# Fitting a minibinder to a putative restriction endonuclease

How does a small protein grip a surface where greasy side chains sit right beside charged ones? The site here mixes isoleucine, alanine and aromatic residues with several glutamates, so a binder has to cover nonpolar surface without stranding a charge away from water.

The target is a putative restriction endonuclease domain-containing protein from unclassified Desulfobacteraceae, and the binder has 64 residues. Every structure here is a prediction, and every outcome is computed from those structures rather than measured.

Target sequence: MLKLKKTYITPEEYFEIEEAAEYKSEYYHGEMFAMSGASFAHNLVAGNVFASLHRSLRDSDCIVFNSDMKIELDKAKHYAYPDVSAVCGDVRFAEGRDDTIVNPVLIIEVLSESTQKYDRDLKFKAYQNIASLKDYILIDQYSYRVEYFSKNNFGFWDSEVFEKIDDKFIVRSVDVELSLNIIYHRVRLTG

Starting binder: MEEEVEKIRVKKHRAEIFLQVLRQYRKGKLSFKKFMRVASILATPEVGPDVVPFPIPLSELRDQ

Computed backbone of the complex, before any changes:
Amino acid sequence: MLKLKKTYITPEEYFEIEEAAEYKSEYYHGEMFAMSGASFAHNLVAGNVFASLHRSLRDSDCIVFNSDMKIELDKAKHYAYPDVSAVCGDVRFAEGRDDTIVNPVLIIEVLSESTQKYDRDLKFKAYQNIASLKDYILIDQYSYRVEYFSKNNFGFWDSEVFEKIDDKFIVRSVDVELSLNIIYHRVRLTG
Amino acid sequence: MEEEVEKIRVKKHRAEIFLQVLRQYRKGKLSFKKFMRVASILATPEVGPDVVPFPIPLSELRDQ
């Protein structure tokens, strides 16, 4: 029998539902958000970034993940699947799980029209609470635009914006160069 | 009456997730008990622009 339910979903209920659905969802303070498939451009950008970092980090102590890696952004409050993430050194998992990491140094999100405010405002605030996080990168799929947020030596977040196809920058947490021509390789921008 | 059973509502994201859970149940990957538990967690009695009708009457699922 279906019972009337409170509007709040607990994190334990979230894990149970996600497993039963076999379909990824994000979780924020008692609510679940279904993840939809990504556009062609989104997939190309994310794939280009992942491939570049995966190659560059091959012999380092850093591991890069695609969008199938769940991250605990705030214990019992916020879980997400960033497009690209990396951990350096020992990988640490959420209590009792082998599918959810807690200590990324780098998170990269490819913006979609439906998630721009969520990624820019809510997620970044949650990511700032992750003690290990040093770099956060937002990549637009509709134009040449990369926003690079990095934690400085005083614990404050600096930002830089790159808008030219020839622009390059060092991702400081992993010591790897990214360039917009690699990020946007084969991406057709329609304005 | 019968219409009141069909007035059960879900929020839009929960409706999308519920449909994925329903798909797993129809594939035989979930017991009726497990499906009913998950469905009850996703359901809400609220109405408004962000809630949609429950996609099928639950009585149709008891015989699986």

Each design applies a set of swaps to the incumbent, the best binder so far. Target residues are always marked as the target's, and all others belong to the binder.

## The two helices and their neighbors

Problem: What do K29→Y, in the loop between the helices, and R37→H and S40→D, in the second helix, do to the starting binder?

Solution: The design ranks far lower, and the model cannot place it reliably. In the incumbent, K29 and R37 form salt bridges with target E22 and E16, while S40 grazes the target's N-terminal stretch. Trading positive charges for neutral groups and adding an acid plausibly suits this acidic site poorly.

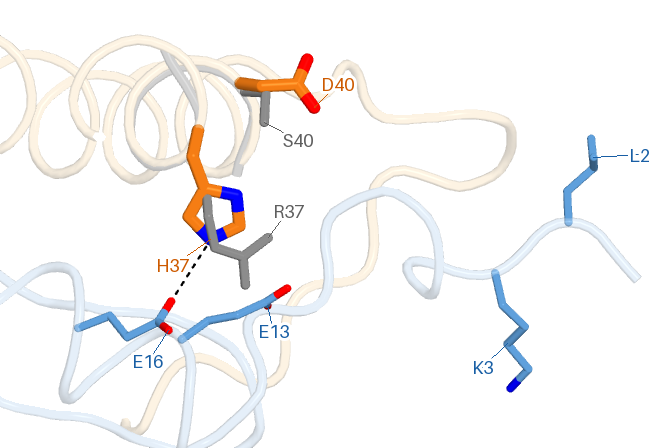
R37→H and S40→D near target L2, K3, E13 and E16, with old side chains in gray, new ones in orange and target residues in blue. These views use one predicted model apiece and draw its polar contacts as dashes; the text follows the consensus of the predictions, so the two can differ.

Problem: How do K11→Y in the first strand, R14→K in the first helix and E46→A in a loop fare?

Solution: Predicted binding is reduced, and the pose shifts. Y11 loses lysine's salt bridge with target E31. K14 keeps its own bridge to that glutamate, but lacks arginine's hydrogen bond to the target T7 backbone and its packing against target I9. A46 only brushes target K6 and T7. Charge alone may not replace arginine's reach and broad guanidinium group.

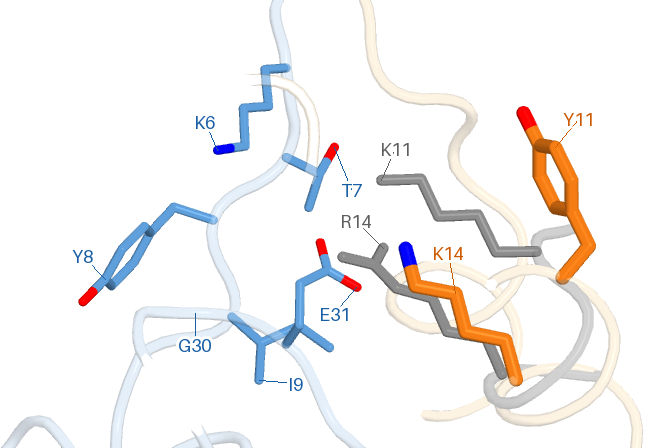
R14→K and K11→Y with target T7, I9 and E31.

Problem: What happens with V21→W in the first helix, L30→K in the loop after it and R37→P?

Solution: This design scores far below the incumbent, with no dependable pose. V21 and L30 normally rest against target A21 and A20. Tryptophan may crowd that close fit, lysine brings charge to a nonpolar spot, and proline both removes a salt bridge and tends to disrupt helices.

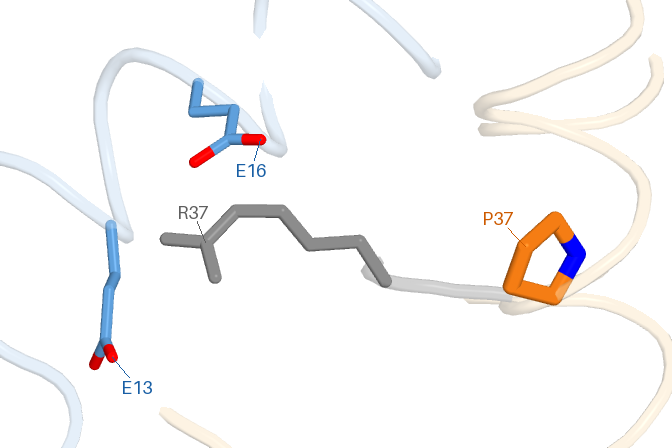
R37→P near target E13 and E16, with the variant laid onto the earlier pose.

Problem: Does H13→M in the first helix, together with K29→N and S40→V, change the prediction?

Solution: By the model, it is far less likely to bind, and its placement is uncertain. H13 lies against target F33 and hydrogen-bonds to the target A34 backbone. Methionine is flexible and lacks histidine's polar ring, while N29 gives up the charge facing target E22. Either could matter.

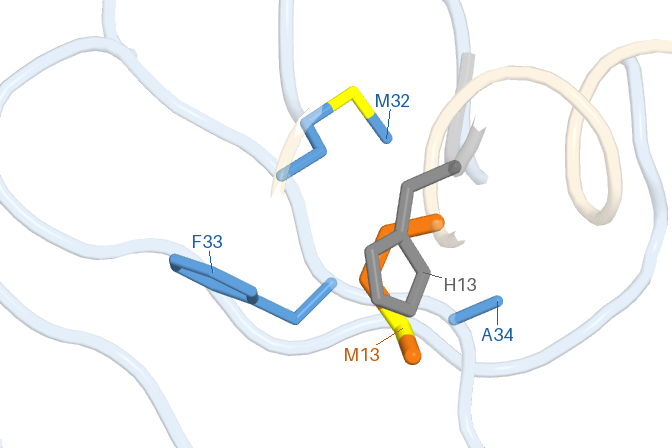
H13→M beside target M32, F33 and A34.

Problem: What about K11→N with I17→M and M36→F, one in each helix?

Solution: The design ranks lower. In a shifted pose, M17 keeps target M32, leaves target A34 and reaches target I17, Y23 and S25, while H13 finds new hydrogen bonds. However, N11 loses the bridge to target E31, F36 drops the contact with target L2, and R37 no longer lies against target E16. A wider reach at one position does not ensure a better interface.

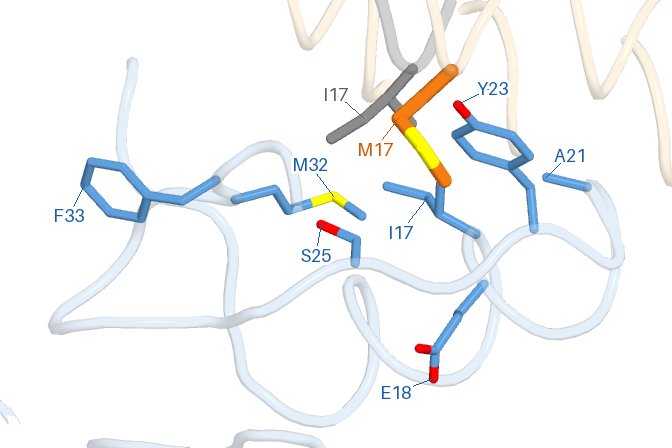
I17→M among target I17, Y23, S25 and M32.

Problem: How does the binder respond to R14→A and Q24→M in the first helix, plus K29→R?

Solution: The set is computed to be strongly unfavorable, and no clear pose emerges. Alanine cannot make arginine's links to target T7, I9 and E31. M24 also removes a polar amide from beside target A21 and E22. Since R29 preserves the charge, the other swaps seem likelier causes.

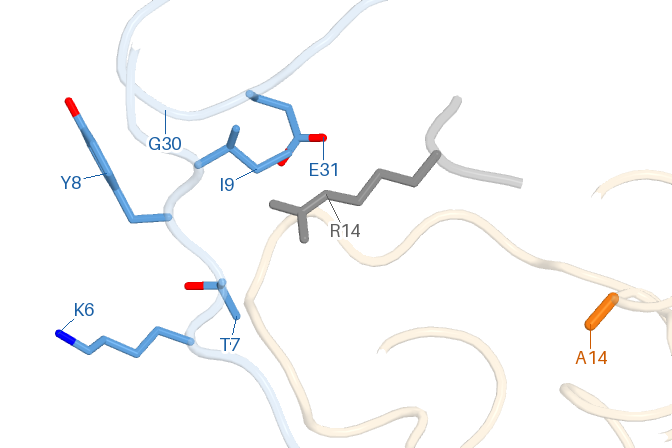
R14→A near target T7, I9 and E31, with the variant laid onto the earlier pose.

Problem: What comes of the aromatic swaps H13→W, M36→F and, in the second helix, I41→Y?

Solution: Predicted binding is greatly reduced, with no trustworthy placement. I41 normally nestles among target I9, E13 and I17, and H13 sits against the target's strand. Larger, rigid rings may not fit these spaces.

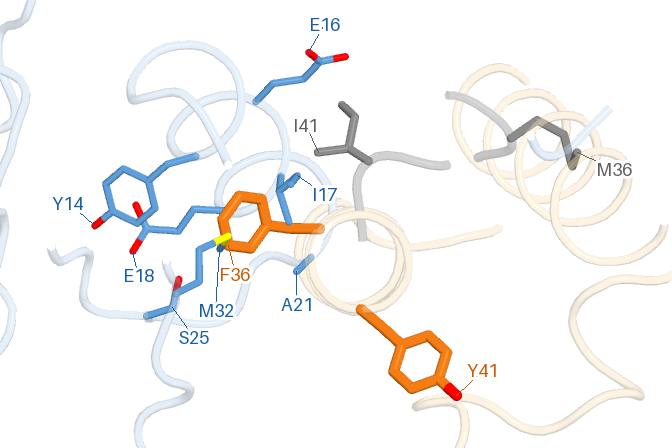
I41→Y and M36→F near target E16, I17 and M32, with the variant laid onto the earlier pose.

## The binder's tail and adjoining loop

Problem: What do E46→D, P53→E in the second strand and L58→A near the C-terminus do?

Solution: The design ranks higher and becomes the incumbent, carrying all three swaps forward. None of the new residues touches the target steadily, and A58 gives up leucine's contact with target L2.

Elsewhere, H13 now meets target E31 through packing and a hydrogen bond, and its link to target A34 becomes backbone to backbone. K11 loses its salt bridge, and R14 leaves target I9. The gain may be indirect, as contacts at the swapped positions do not explain it.

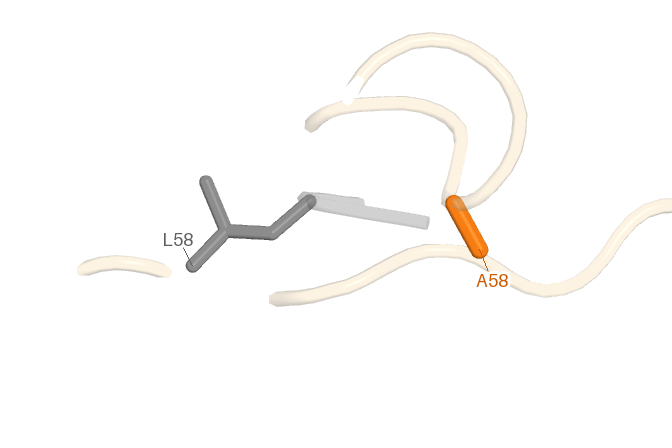
L58→A, with the old binder laid onto the new pose and no target residue close enough to draw.

Problem: How does R14→I fare alongside the loop swaps A43→P and T44→P?

Solution: It scores far below the new incumbent, and the model cannot settle on a pose. Isoleucine removes R14's salt bridge with target E31. A43 and T44 only skim target L4, but consecutive prolines could distort the backbone just after the second helix.

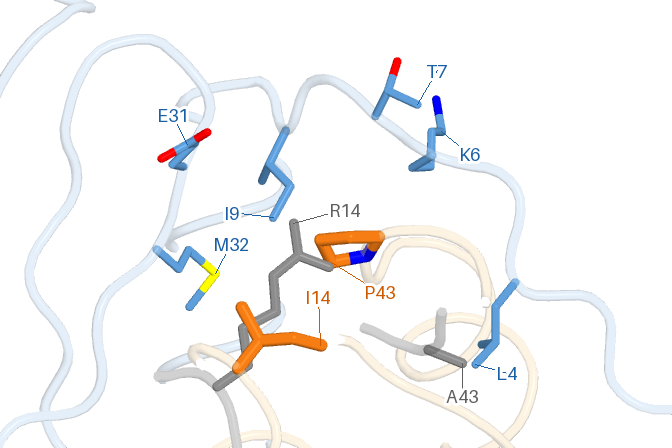
R14→I and A43→P with target L4, T7, I9 and E31.

## The helix faces and the target's glutamates

Problem: What follows from E16→Y in the first helix, K29→R and R37→E?

Solution: The design is less likely to bind, by the model. Y16 lies against target Y23, as the glutamate now does in the incumbent. R29 loses the bridge to target E22 despite its charge, and E37 loses the one to target E16. K34 picks up a bridge to target E16 and R14 regains target I9, apparently without compensating.

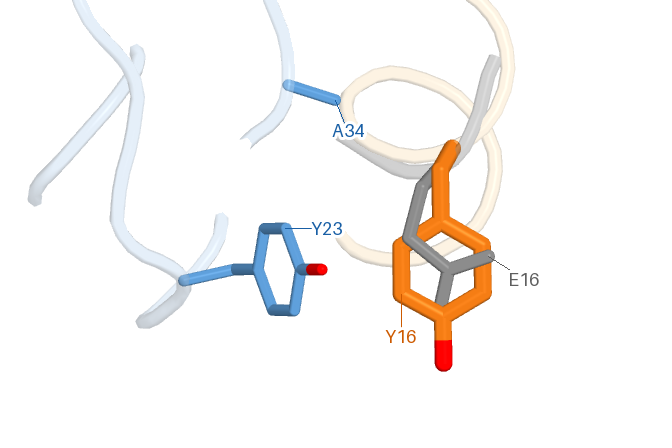
E16→Y beside target Y23 and A34.

Problem: Where do R9→L in the first strand, R14→K and I41→Q leave the design?

Solution: It ranks far lower, with its binding mode unresolved. R9 has no lasting target contact to lose. The earlier design containing K14 kept a pose, which casts suspicion on putting polar glutamine against target I9 and I17, though the backgrounds differ.

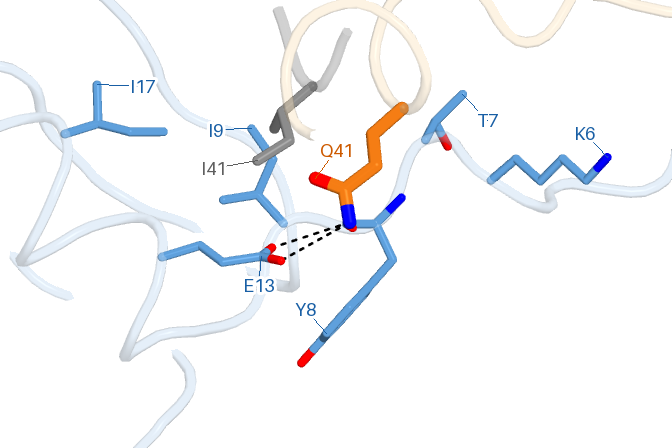
I41→Q near target I9, E13 and I17.

Problem: What is the effect of E16→M, V38→L in the second helix and the loop swap V47→E?

Solution: Predicted binding is improved, and all three swaps pass into the new incumbent. M16 keeps the contact with target Y23, offering a nonpolar chain in place of an acid. L38 rests against target E16, where valine touched target I17. E47 stays clear of the interface, and R14 returns to target I9. Better nonpolar packing is a reasonable inference, but no swap is isolated.

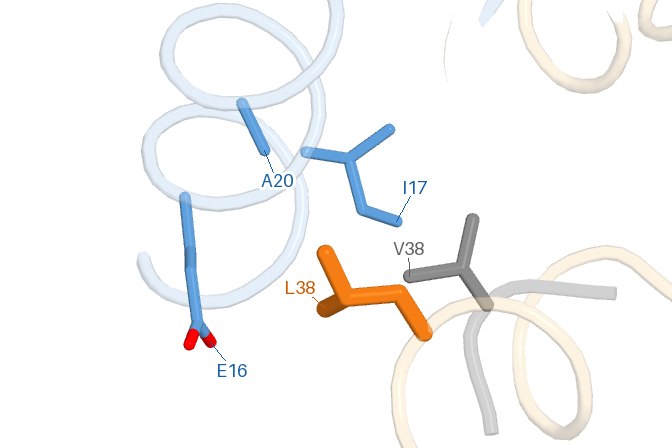
V38→L with target E16, I17 and A20.

Problem: How do M16→A, Q24→N and R37→H compare?

Solution: Predicted binding is essentially unchanged, so the incumbent stays. A16 still touches target Y23. N24 hydrogen-bonds to target E22 and the target A20 backbone, replacing glutamine's packing. H37 hydrogen-bonds to target E16, while K34 forms a salt bridge there. The glutamates keep polar partners, which may explain the tolerance. It also suggests that H37 alone does not account for the first design's drop.

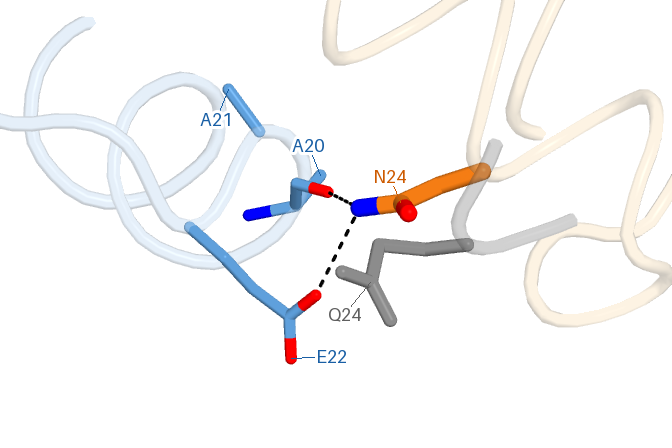
Q24→N beside target A20, A21 and E22.

## The end of the second helix and the surrounding rim

Problem: What do K11→E, Q24→R and I41→H produce?

Solution: The combination is computed to be strongly unfavorable. R24 gains a salt bridge with target E22 and a hydrogen bond to the target A20 backbone. But E11 puts negative charge near target E31, and H41, while hydrogen-bonding to target E13, abandons target I9 and I17. Repulsion and lost nonpolar contact probably outweigh the new bonds.

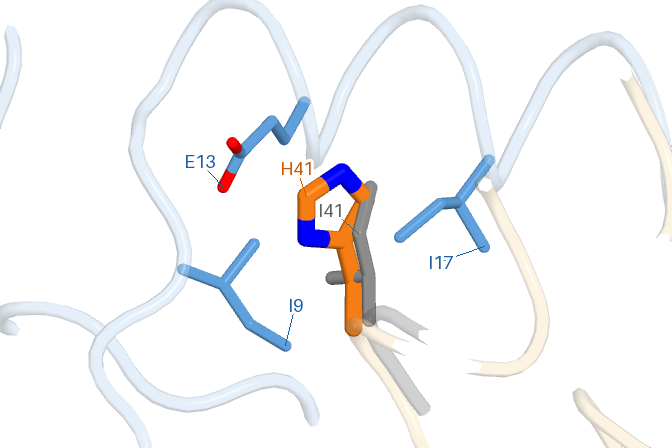
I41→H with target I9, E13 and I17.

Problem: How does Q24→A do with L42→E in the second helix and D50→N in a loop?

Solution: This design scores far below the incumbent and cannot be placed with confidence. L42 normally covers target I17, where a carboxylate would be costly to bury. A24 shortens the side chain facing target A21 and E22, while D50 has no persistent target contact.

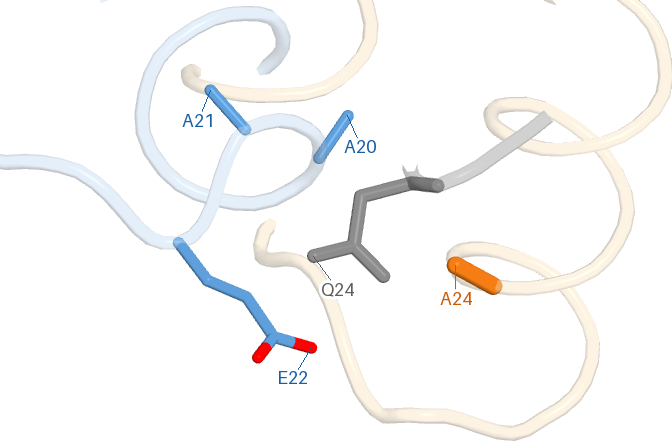
Q24→A near target A20, A21 and E22, with the variant laid onto the earlier pose.

Problem: What happens with L30→A, L42→Q and D46→Y?

Solution: Predicted binding falls sharply. A30 no longer reaches target A20, Q42 still meets target I17 but with a polar side chain, and Y46 finds no stable partner. R14 gains target M32 and V21 gains target A20, but R14's hydrogen bond to target T7 disappears, as does packing of Q24 on target A21 and K34 on target E16. Losing both leucines may loosen the wider interface.

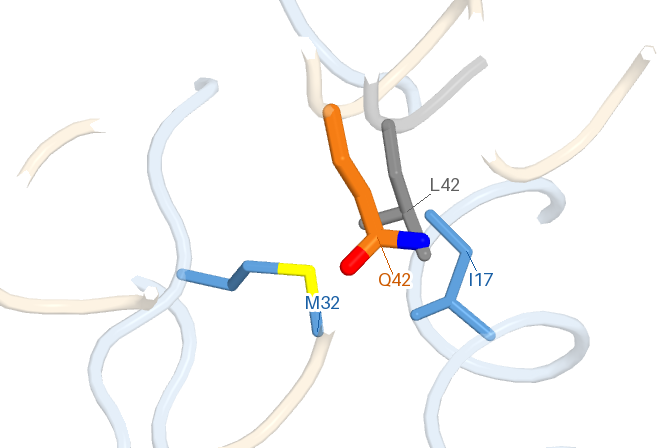
L42→Q near target I17 and M32.

## What this target wants

The best design overall carries E16→M, V38→L, E46→D, V47→E, P53→E and L58→A. It ranks far above the start, with a confidently predicted interface.

Final binder: MEEEVEKIRVKKHRAMIFLQVLRQYRKGKLSFKKFMRLASILATPDEGPDVVEFPIPASELRDQ

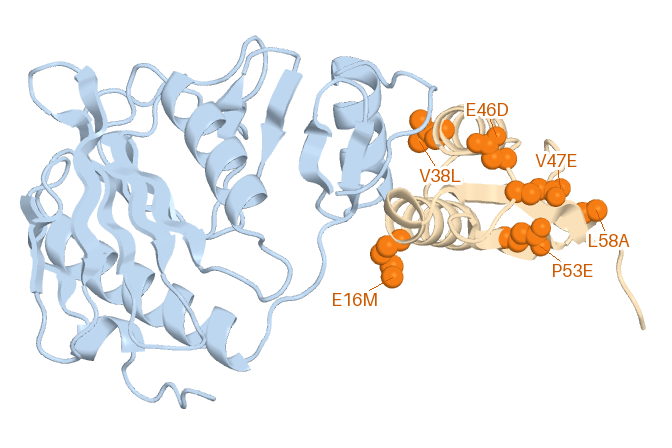
The whole final complex, with the target in pale blue, the binder in pale orange and side chains that differ from the start as orange spheres.

Because the swaps come in groups, position-level advice is inference. The predictions favor a nonpolar core, with I41 against target I9 and I17, L42 on target I17, and V21 and L30 on target A21 and A20. Binder I17 covers the target's strand from M32 to A34, and L38 rests on target E16. Binder position 16, facing target Y23, accommodates methionine or alanine.

Around that core, they favor polar partners for the glutamates. R14 links target T7, I9 and E31, and H13 meets target E31, F33 and A34. Every design replacing either ranks lower. Position 24 suits glutamine or asparagine beside target E22, and position 37 suits arginine or, in one combination, histidine beside target E16.

The predictions disfavor polar replacements at binder positions 41 and 42, bulky rings in the close-fitting core, prolines in or just after the second helix, and acids facing target E16 or E31.